# Designing a nanobody against a Trichoderma ABM domain protein

The nanobody covered a mostly helical surface of an ABM domain-containing protein from Trichoderma, where basic side chains lie among hydrophobic ones, beside a loop and part of a sheet. The structures and every shift in binding described here came from computation, not experiment.

Target sequence: MSTSEAIHQCVFIYPKPDKLDQVRQIFKQLADAAQADEPGSLVWAVHERDISAGEPMIVVWEIYENAAARLAHRQNPVHVKLVRVLTEDGLFARPVEIMPLNHLAGSLGPGLKKV

Starting nanobody: QVQLVESGGGLVQPGGSLRLSCAASGSIFSLSVMGWYRQAPGKQRELVAHIYVNGYTDYADSVKGRFTISRDNAKNTVYLQMNSLKPEDTAVYYCNELLVTDDDSLDGLGLGPDSWGQGTQVTVSS

Predicted complex (target, then binder):
Amino acid sequence: MSTSEAIHQCVFIYPKPDKLDQVRQIFKQLADAAQADEPGSLVWAVHERDISAGEPMIVVWEIYENAAARLAHRQNPVHVKLVRVLTEDGLFARPVEIMPLNHLAGSLGPGLKKV
Amino acid sequence: QVQLVESGGGLVQPGGSLRLSCAASGSIFSLSVMGWYRQAPGKQRELVAHIYVNGYTDYADSVKGRFTISRDNAKNTVYLQMNSLKPEDTAVYYCNELLVTDDDSLDGLGLGPDSWGQGTQVTVSS
């Protein structure tokens, strides 16, 4: 794969119900760091499953400019620190799922820049 | 497999200086967050300093202003310059490596496992 190709993926997080608020705050901090420090993280948007739809789940929609940008995201000191908390504190009911995606179609609307 | 070898420890008087070195082999050093931890007798291992791939550094409050972590990616080596040493700095100092990878096959969010050195003793006494 060329290092110049954009990387598309979704990451699925399954917080334990009693840890949901802690996990929500961590992912808010990760999103803030991506916005502040990571110009190559073109989309880093955190959504959560509607509680009426089933078990707690957080999904992160991620688009990186290229492989170097995704690596830079993973090397952000904020990312390293918070991911260690996520993995060491037993916060998840199930393992994290990373789903690589290929762009098929579509575009961002002009108002989405304010996400 | 990663091997981390610490050196530079020893006996020093209060107010003195030491420079610790940690040579890494078998690692992708340029992708790693490097760190120094220490463990005094009867105490838990504690963070001393980290140096991140982008050059950002973190320090424990107890060593800020006295210790400096640095790295030389060409030599796969991380250093800890320790100045103004105090008796409470007496401990075994351990080098730590945390690989940050672009490999999606790992079970974390891009973090590999920690690797640890065997440690080097630093003793500060008059």

Numbering runs sequentially along each chain, without an antibody scheme. At the start, the binder's CDR2 lay against target Gln75, Pro77, Val80 and Lys81. Its long CDR3 reached from target Arg70 and Arg74 across to Val83, Arg84 and Val96.

## Trial 1: V33I and L111F

With V33I and L111F, predicted affinity fell. Binder Val33 in CDR1 had only grazed target Val80, while Leu111 in CDR3 had rested on target Val80 and Val83. Both replacements added hydrophobic bulk and may have crowded this patch, but the variant could not be placed reliably, so its contacts were unknown.

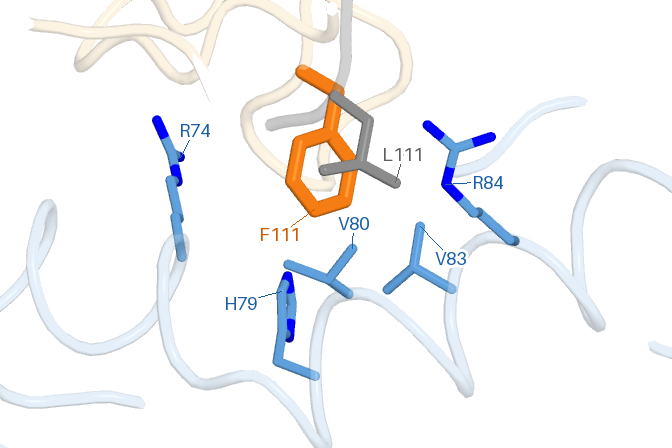
L111F near target His79, Val80, Val83 and Arg84, with the old side chain gray, the new one orange and target residues blue. Throughout, dashed lines are the polar contacts of just the one model drawn; the discussion ignores those that don't recur across predictions.

## Trial 2: Y52S and V100L

Y52S and V100L together came out behind in the prediction. The ring of binder Tyr52 in CDR2 had covered target Pro77 and Val80, and Val100 in CDR3 had leaned on target Arg74 and Gln75. No dependable binding mode emerged. Serine offers little of a ring's surface and leucine reaches farther than valine, so either could have spoiled the fit.

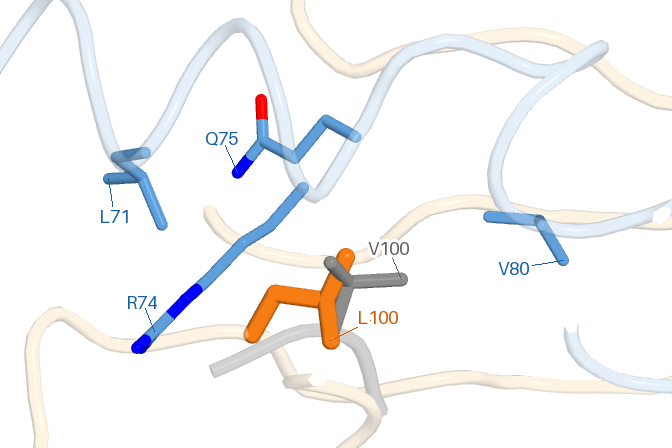
V100L beside target Leu71, Arg74, Gln75 and Val80.

## Trial 3: D58M

D58M was predicted to impair binding. Binder Asp58 in CDR2 had formed a salt bridge with target Lys81, which neutral methionine cannot do. The variant's position was uncertain, but as this was the only replacement, the lost charge pair was a reasonable explanation.

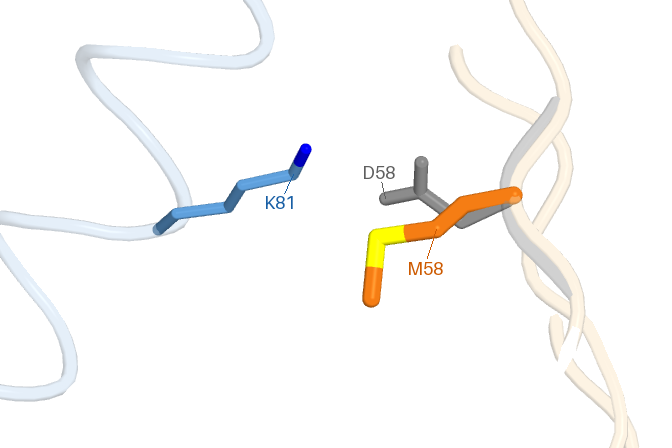
D58M near target Lys81, with the variant laid onto the earlier design's pose.

## Trial 4: V100N and D103Q

The variant with V100N and D103Q, both in CDR3, was inferior by the computed score. Binder Val100 had sat against target Arg74 and Gln75, while Asp103 had just brushed Arg74. The new contacts could not be established. Trading a nonpolar side chain for an amide may have cost packing, and removing an acid may have reduced attraction to this basic region.

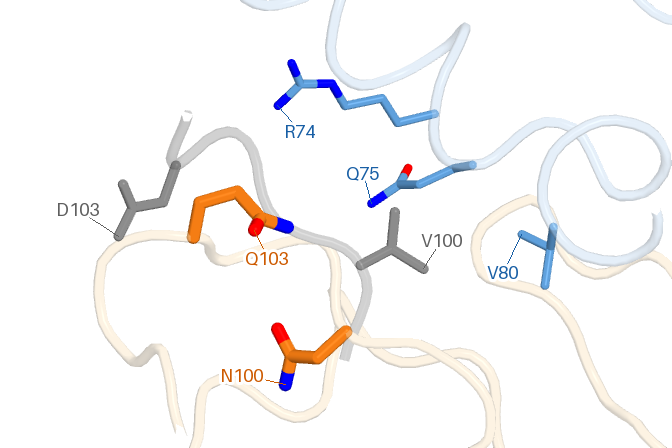
V100N and D103Q near target Arg74, Gln75 and Val80, overlaid on the earlier pose.

## Trial 5: L98E and D102F

After L98E and D102F, predicted affinity fell sharply. In CDR3, binder Leu98 had lain against target Arg84. Asp102 had made salt bridges with target Arg70 and Arg74, plus a backbone hydrogen bond to Arg70. Phenylalanine cannot keep those salt bridges, and any pairing of Glu98 with Arg84 went unconfirmed because the variant had no clear placement.

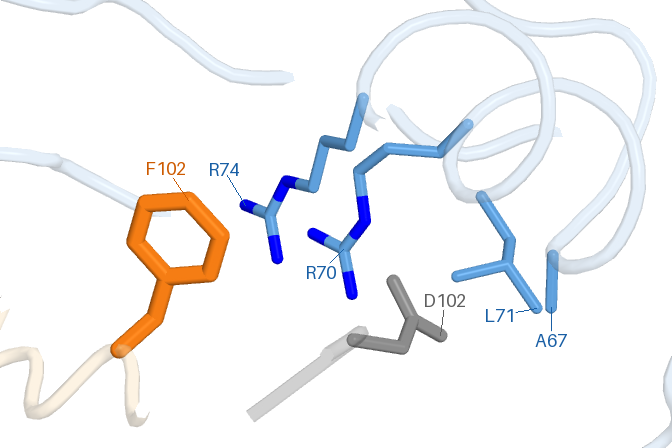
D102F among target Ala67, Arg70, Leu71 and Arg74, superimposed on the earlier pose.

## Trial 6: V53R and D102H

Combining V53R with D102H was predicted to impair binding. Binder Val53 in CDR2 had touched target Gln75, and Asp102 had paired with target Arg70 and Arg74. The variant's orientation remained unresolved. Adding a positive charge while removing a negative one plausibly suited this basic surface poorly.

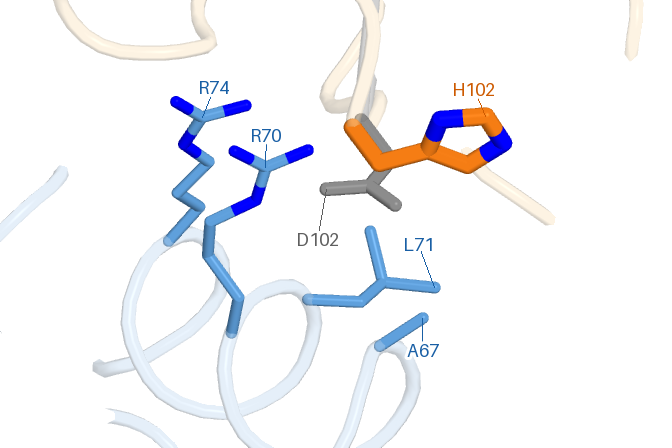
D102H beside target Ala67, Arg70, Leu71 and Arg74.

## Trial 7: G110Q and L111W

G110Q with L111W came out behind in the prediction. Binder Gly110 in CDR3 had made only glancing contact with target Arg74, and Leu111 had covered target Val80 and Val83. No trustworthy complex was obtained. As in trial 1, an aromatic ring may have been too large at 111, though both trials included a second replacement.

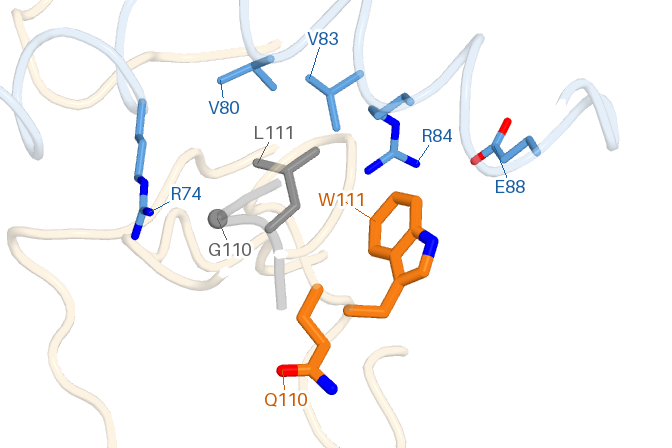
L111W and G110Q near target Arg74, Val80, Val83 and Arg84, overlaid on the earlier pose.

## Trial 8: D102H and G110E

Predicted affinity fell with D102H and G110E. The binder gave up the Asp102 charge facing target Arg70 and Arg74 and gained an acid at 110, which had been at the edge of Arg74's reach. The new contacts were undetermined, but moving the charge evidently did not compensate. The starting sequence remained the best design so far.

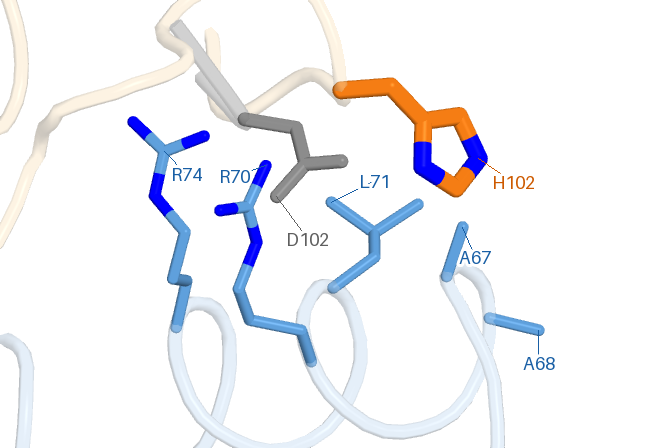
D102H near target Ala67, Arg70, Leu71 and Arg74.

## Trial 9: G108P

With G108P, predicted affinity rose. Binder Gly108 in CDR3 had scarcely reached target Ile98. Proline nestled against both Val96 in the target's loop and Ile98 in its strand, and made a backbone hydrogen bond to Arg74. Its ring supplied nonpolar surface and probably also steadied the long CDR3. G108P was carried forward.

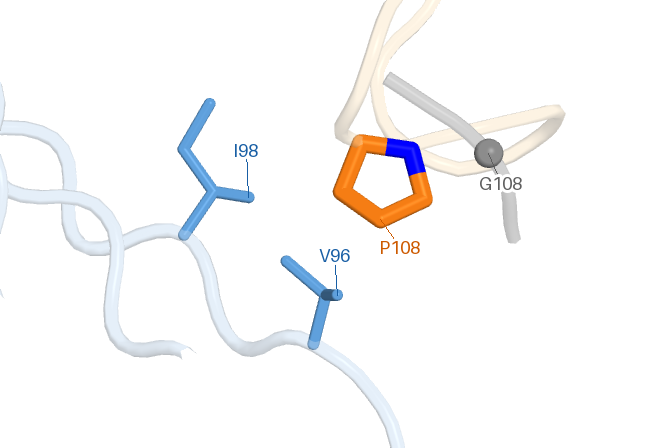
G108P against target Val96 and Ile98, with the old binder laid onto the new pose.

## Trial 10: H50E and D102E

Adding H50E and D102E was predicted to improve binding. Binder His50 in CDR2 had lacked a consistent partner, whereas Glu50 formed a salt bridge with target Arg84. In the Pro108 design, Asp102 had shown its backbone hydrogen bond to target Arg70 but no longer its salt bridges. The longer Glu102 kept that bond and also rested on target Leu71. Either new contact could have contributed, and both replacements were kept.

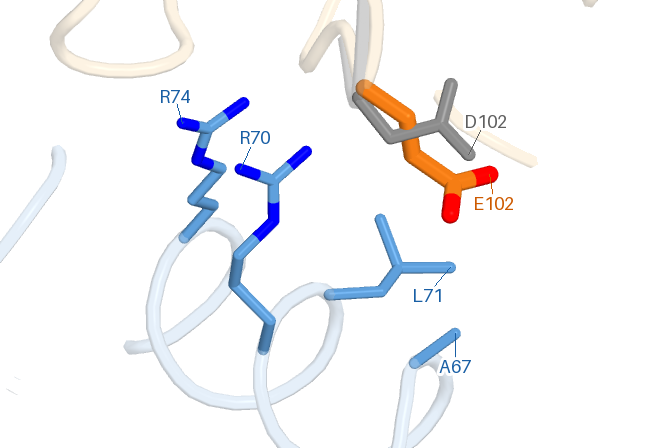
D102E beside target Ala67, Arg70, Leu71 and Arg74.

## Trial 11: L31R and S32N

L31R and S32N, both in CDR1, came out ahead in the prediction. Binder Leu31 had only skimmed target Leu71 and Gln75. Arg31 lay against Leu71, presumably through its long aliphatic stem, and formed a backbone hydrogen bond to Gln75. Neither Ser32 nor Asn32 engaged the target steadily.

Elsewhere, binder Leu111 gained contact with target His79, while Leu98 loosened from target Arg84. The contacts pointed toward Arg31, although it was never tried alone. This variant became the best design so far.

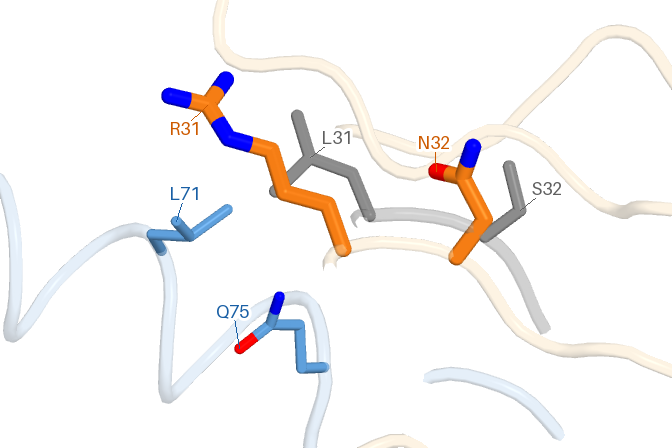
L31R and S32N near target Leu71 and Gln75.

## Trial 12: L98F and P108L

L98F with P108L was far inferior by the computed score. Binder Phe98 pressed on target Val80 and Arg84, which Leu98 had by then only grazed. Leu108 kept proline's backbone hydrogen bond to target Arg74 and its contact with Ile98, but lost Val96.

The binder also lost the Glu102 bond to target Arg70, the Asp104 contact with target Ile98 and the Leu111 contact with target His79. These scattered losses suggested that CDR3 had shifted, through added bulk at 98, the missing proline, or both.

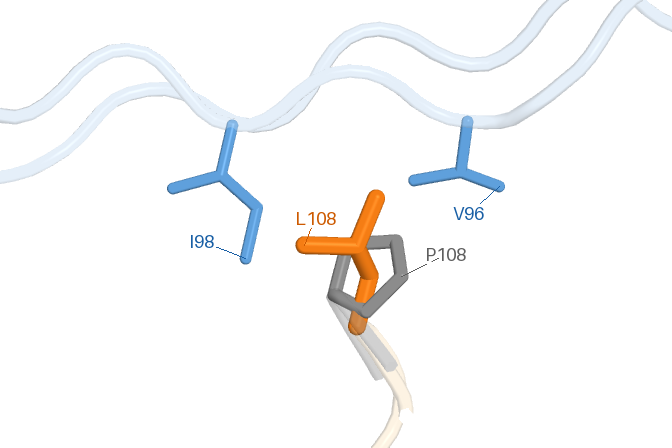
P108L next to target Val96 and Ile98.

## Trial 13: D58E and D104G

Predicted affinity fell steeply with D58E and D104G. Binder Asp58 had paired with target Lys81, while Asp104 in CDR3 had formed salt bridges with target Arg70 and Arg74 and touched Ile98. The variant could not be positioned with certainty. Glutamate preserved the charge at 58, so losing the side chain at 104 seemed the likelier cause.

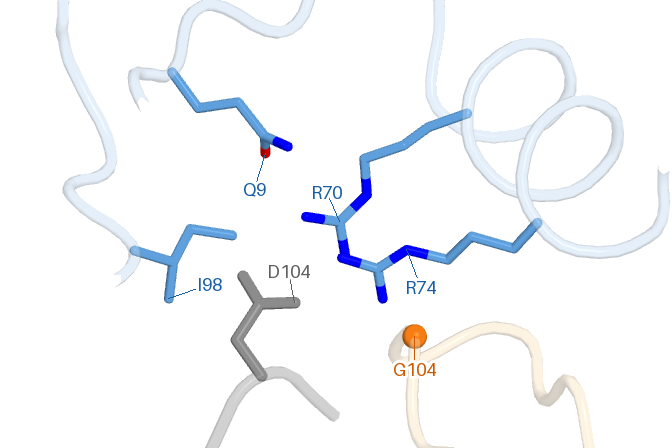
D104G near target Gln9, Arg70, Arg74 and Ile98, overlaid on the earlier pose.

## Trial 14: G112R

G112R was predicted to impair binding severely. Neither glycine nor arginine at this CDR3 position made steady contact with the target, so direct contacts did not explain the result. Neighboring Leu111 did lose target His79. The loop may have needed glycine's backbone freedom, or the added positive charge may have been unfavorable.

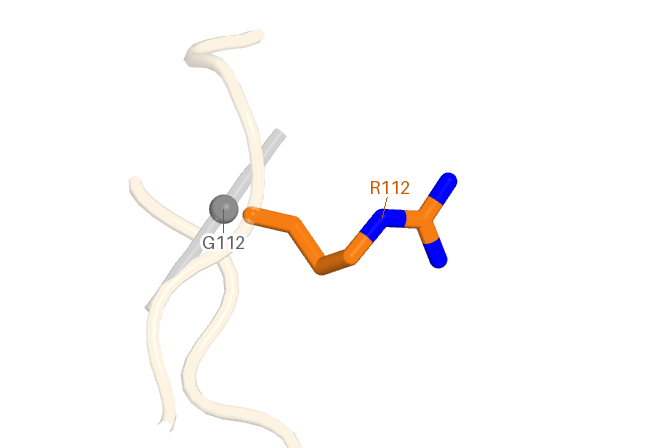
G112R, with no target residue close enough to be drawn.

## Trial 15: V33L and D104N

V33L and D104N came out far behind in the prediction. Binder Val33 had been marginally in contact with target Val80, and Asp104 had bridged target Arg70 and Arg74 beside Ile98. No reliable arrangement was found. Asparagine retains aspartate's size without its charge, so this result and trial 13 both suggested a need for the acid, though Leu33 may have contributed.

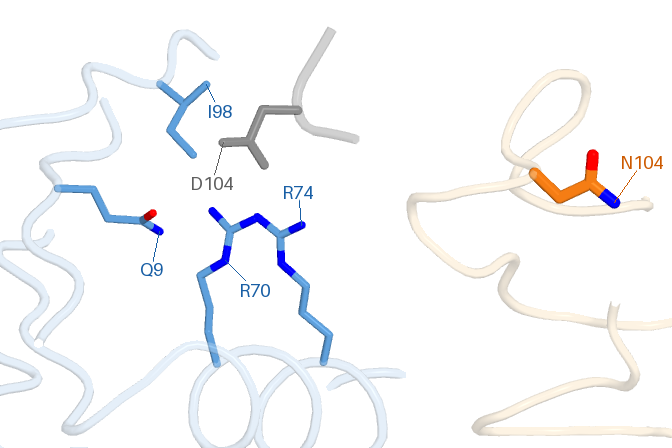
D104N near target Gln9, Arg70, Arg74 and Ile98, superimposed on the earlier pose.

## Trial 16: T101D and E102L

With T101D and E102L in CDR3, predicted affinity fell a long way. Binder Thr101 had made a backbone hydrogen bond to target Arg74. Asp101 instead formed a salt bridge with it and lay against both Arg74 and Leu71. Leu102 took up a backbone bond to Arg74 but lost glutamate's contacts with target Arg70 and Leu71, and Leu111 again left target His79. The new salt bridge apparently could not offset the rearrangement.

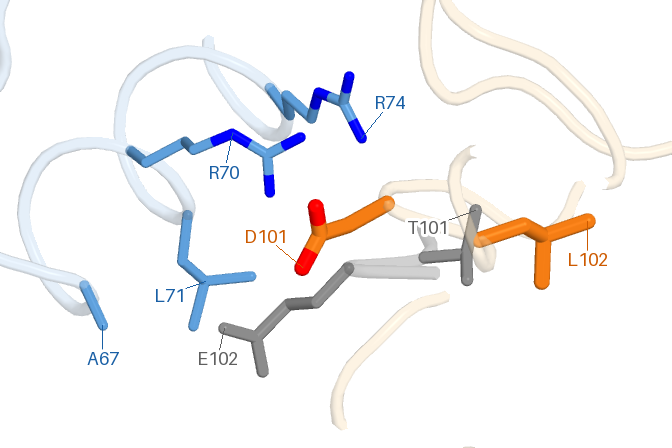
T101D and E102L among target Ala67, Arg70, Leu71 and Arg74.

## The final design and what the target wants

The best design overall came from trial 11 and carried L31R, S32N, H50E, D102E and G108P. Its predicted binding was far better than the starting design's, with moderate confidence in the modelled interface.

Final nanobody: QVQLVESGGGLVQPGGSLRLSCAASGSIFSRNVMGWYRQAPGKQRELVAEIYVNGYTDYADSVKGRFTISRDNAKNTVYLQMNSLKPEDTAVYYCNELLVTEDDSLDPLGLGPDSWGQGTQVTVSS

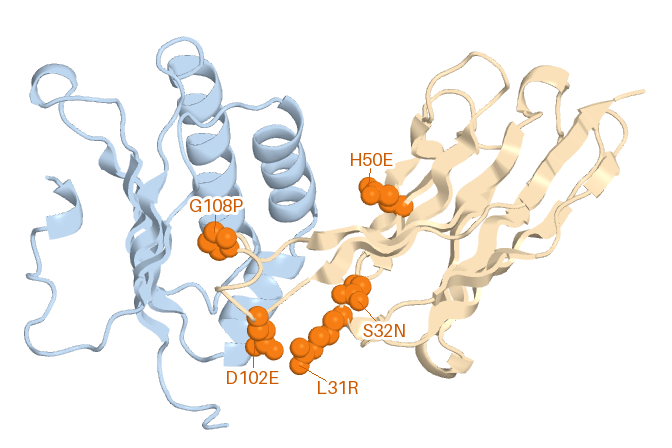
The final complex, with the target pale blue, the binder pale orange and side chains that differ from the start as orange spheres.

The predictions favored acids facing the target's basic residues: binder Glu50 at Arg84, Asp58 at Lys81, and Asp104 at Arg70 and Arg74. An acid was also favored at 102, where glutamate reached target Leu71, although its final contacts included no salt bridge.

Around these charges, the favored designs had closely fitting nonpolar side chains. Binder Pro108 and Leu109 covered target Val96, with Pro108 also on Ile98, while Leu111 lay on His79, Val80 and Val83. Tyr52 and Tyr56 covered target Pro77, Val53 and Val100 met Gln75, and the long Arg31 reached Leu71.

The predictions disfavored removing the acids at 58, 102 or 104, enlarging Val33 or Leu111, and replacing Val100, Pro108, Gly110 or Gly112 with the residues tried. Among these, only D58M and G112R were tested alone, so the other cautions rest on paired replacements.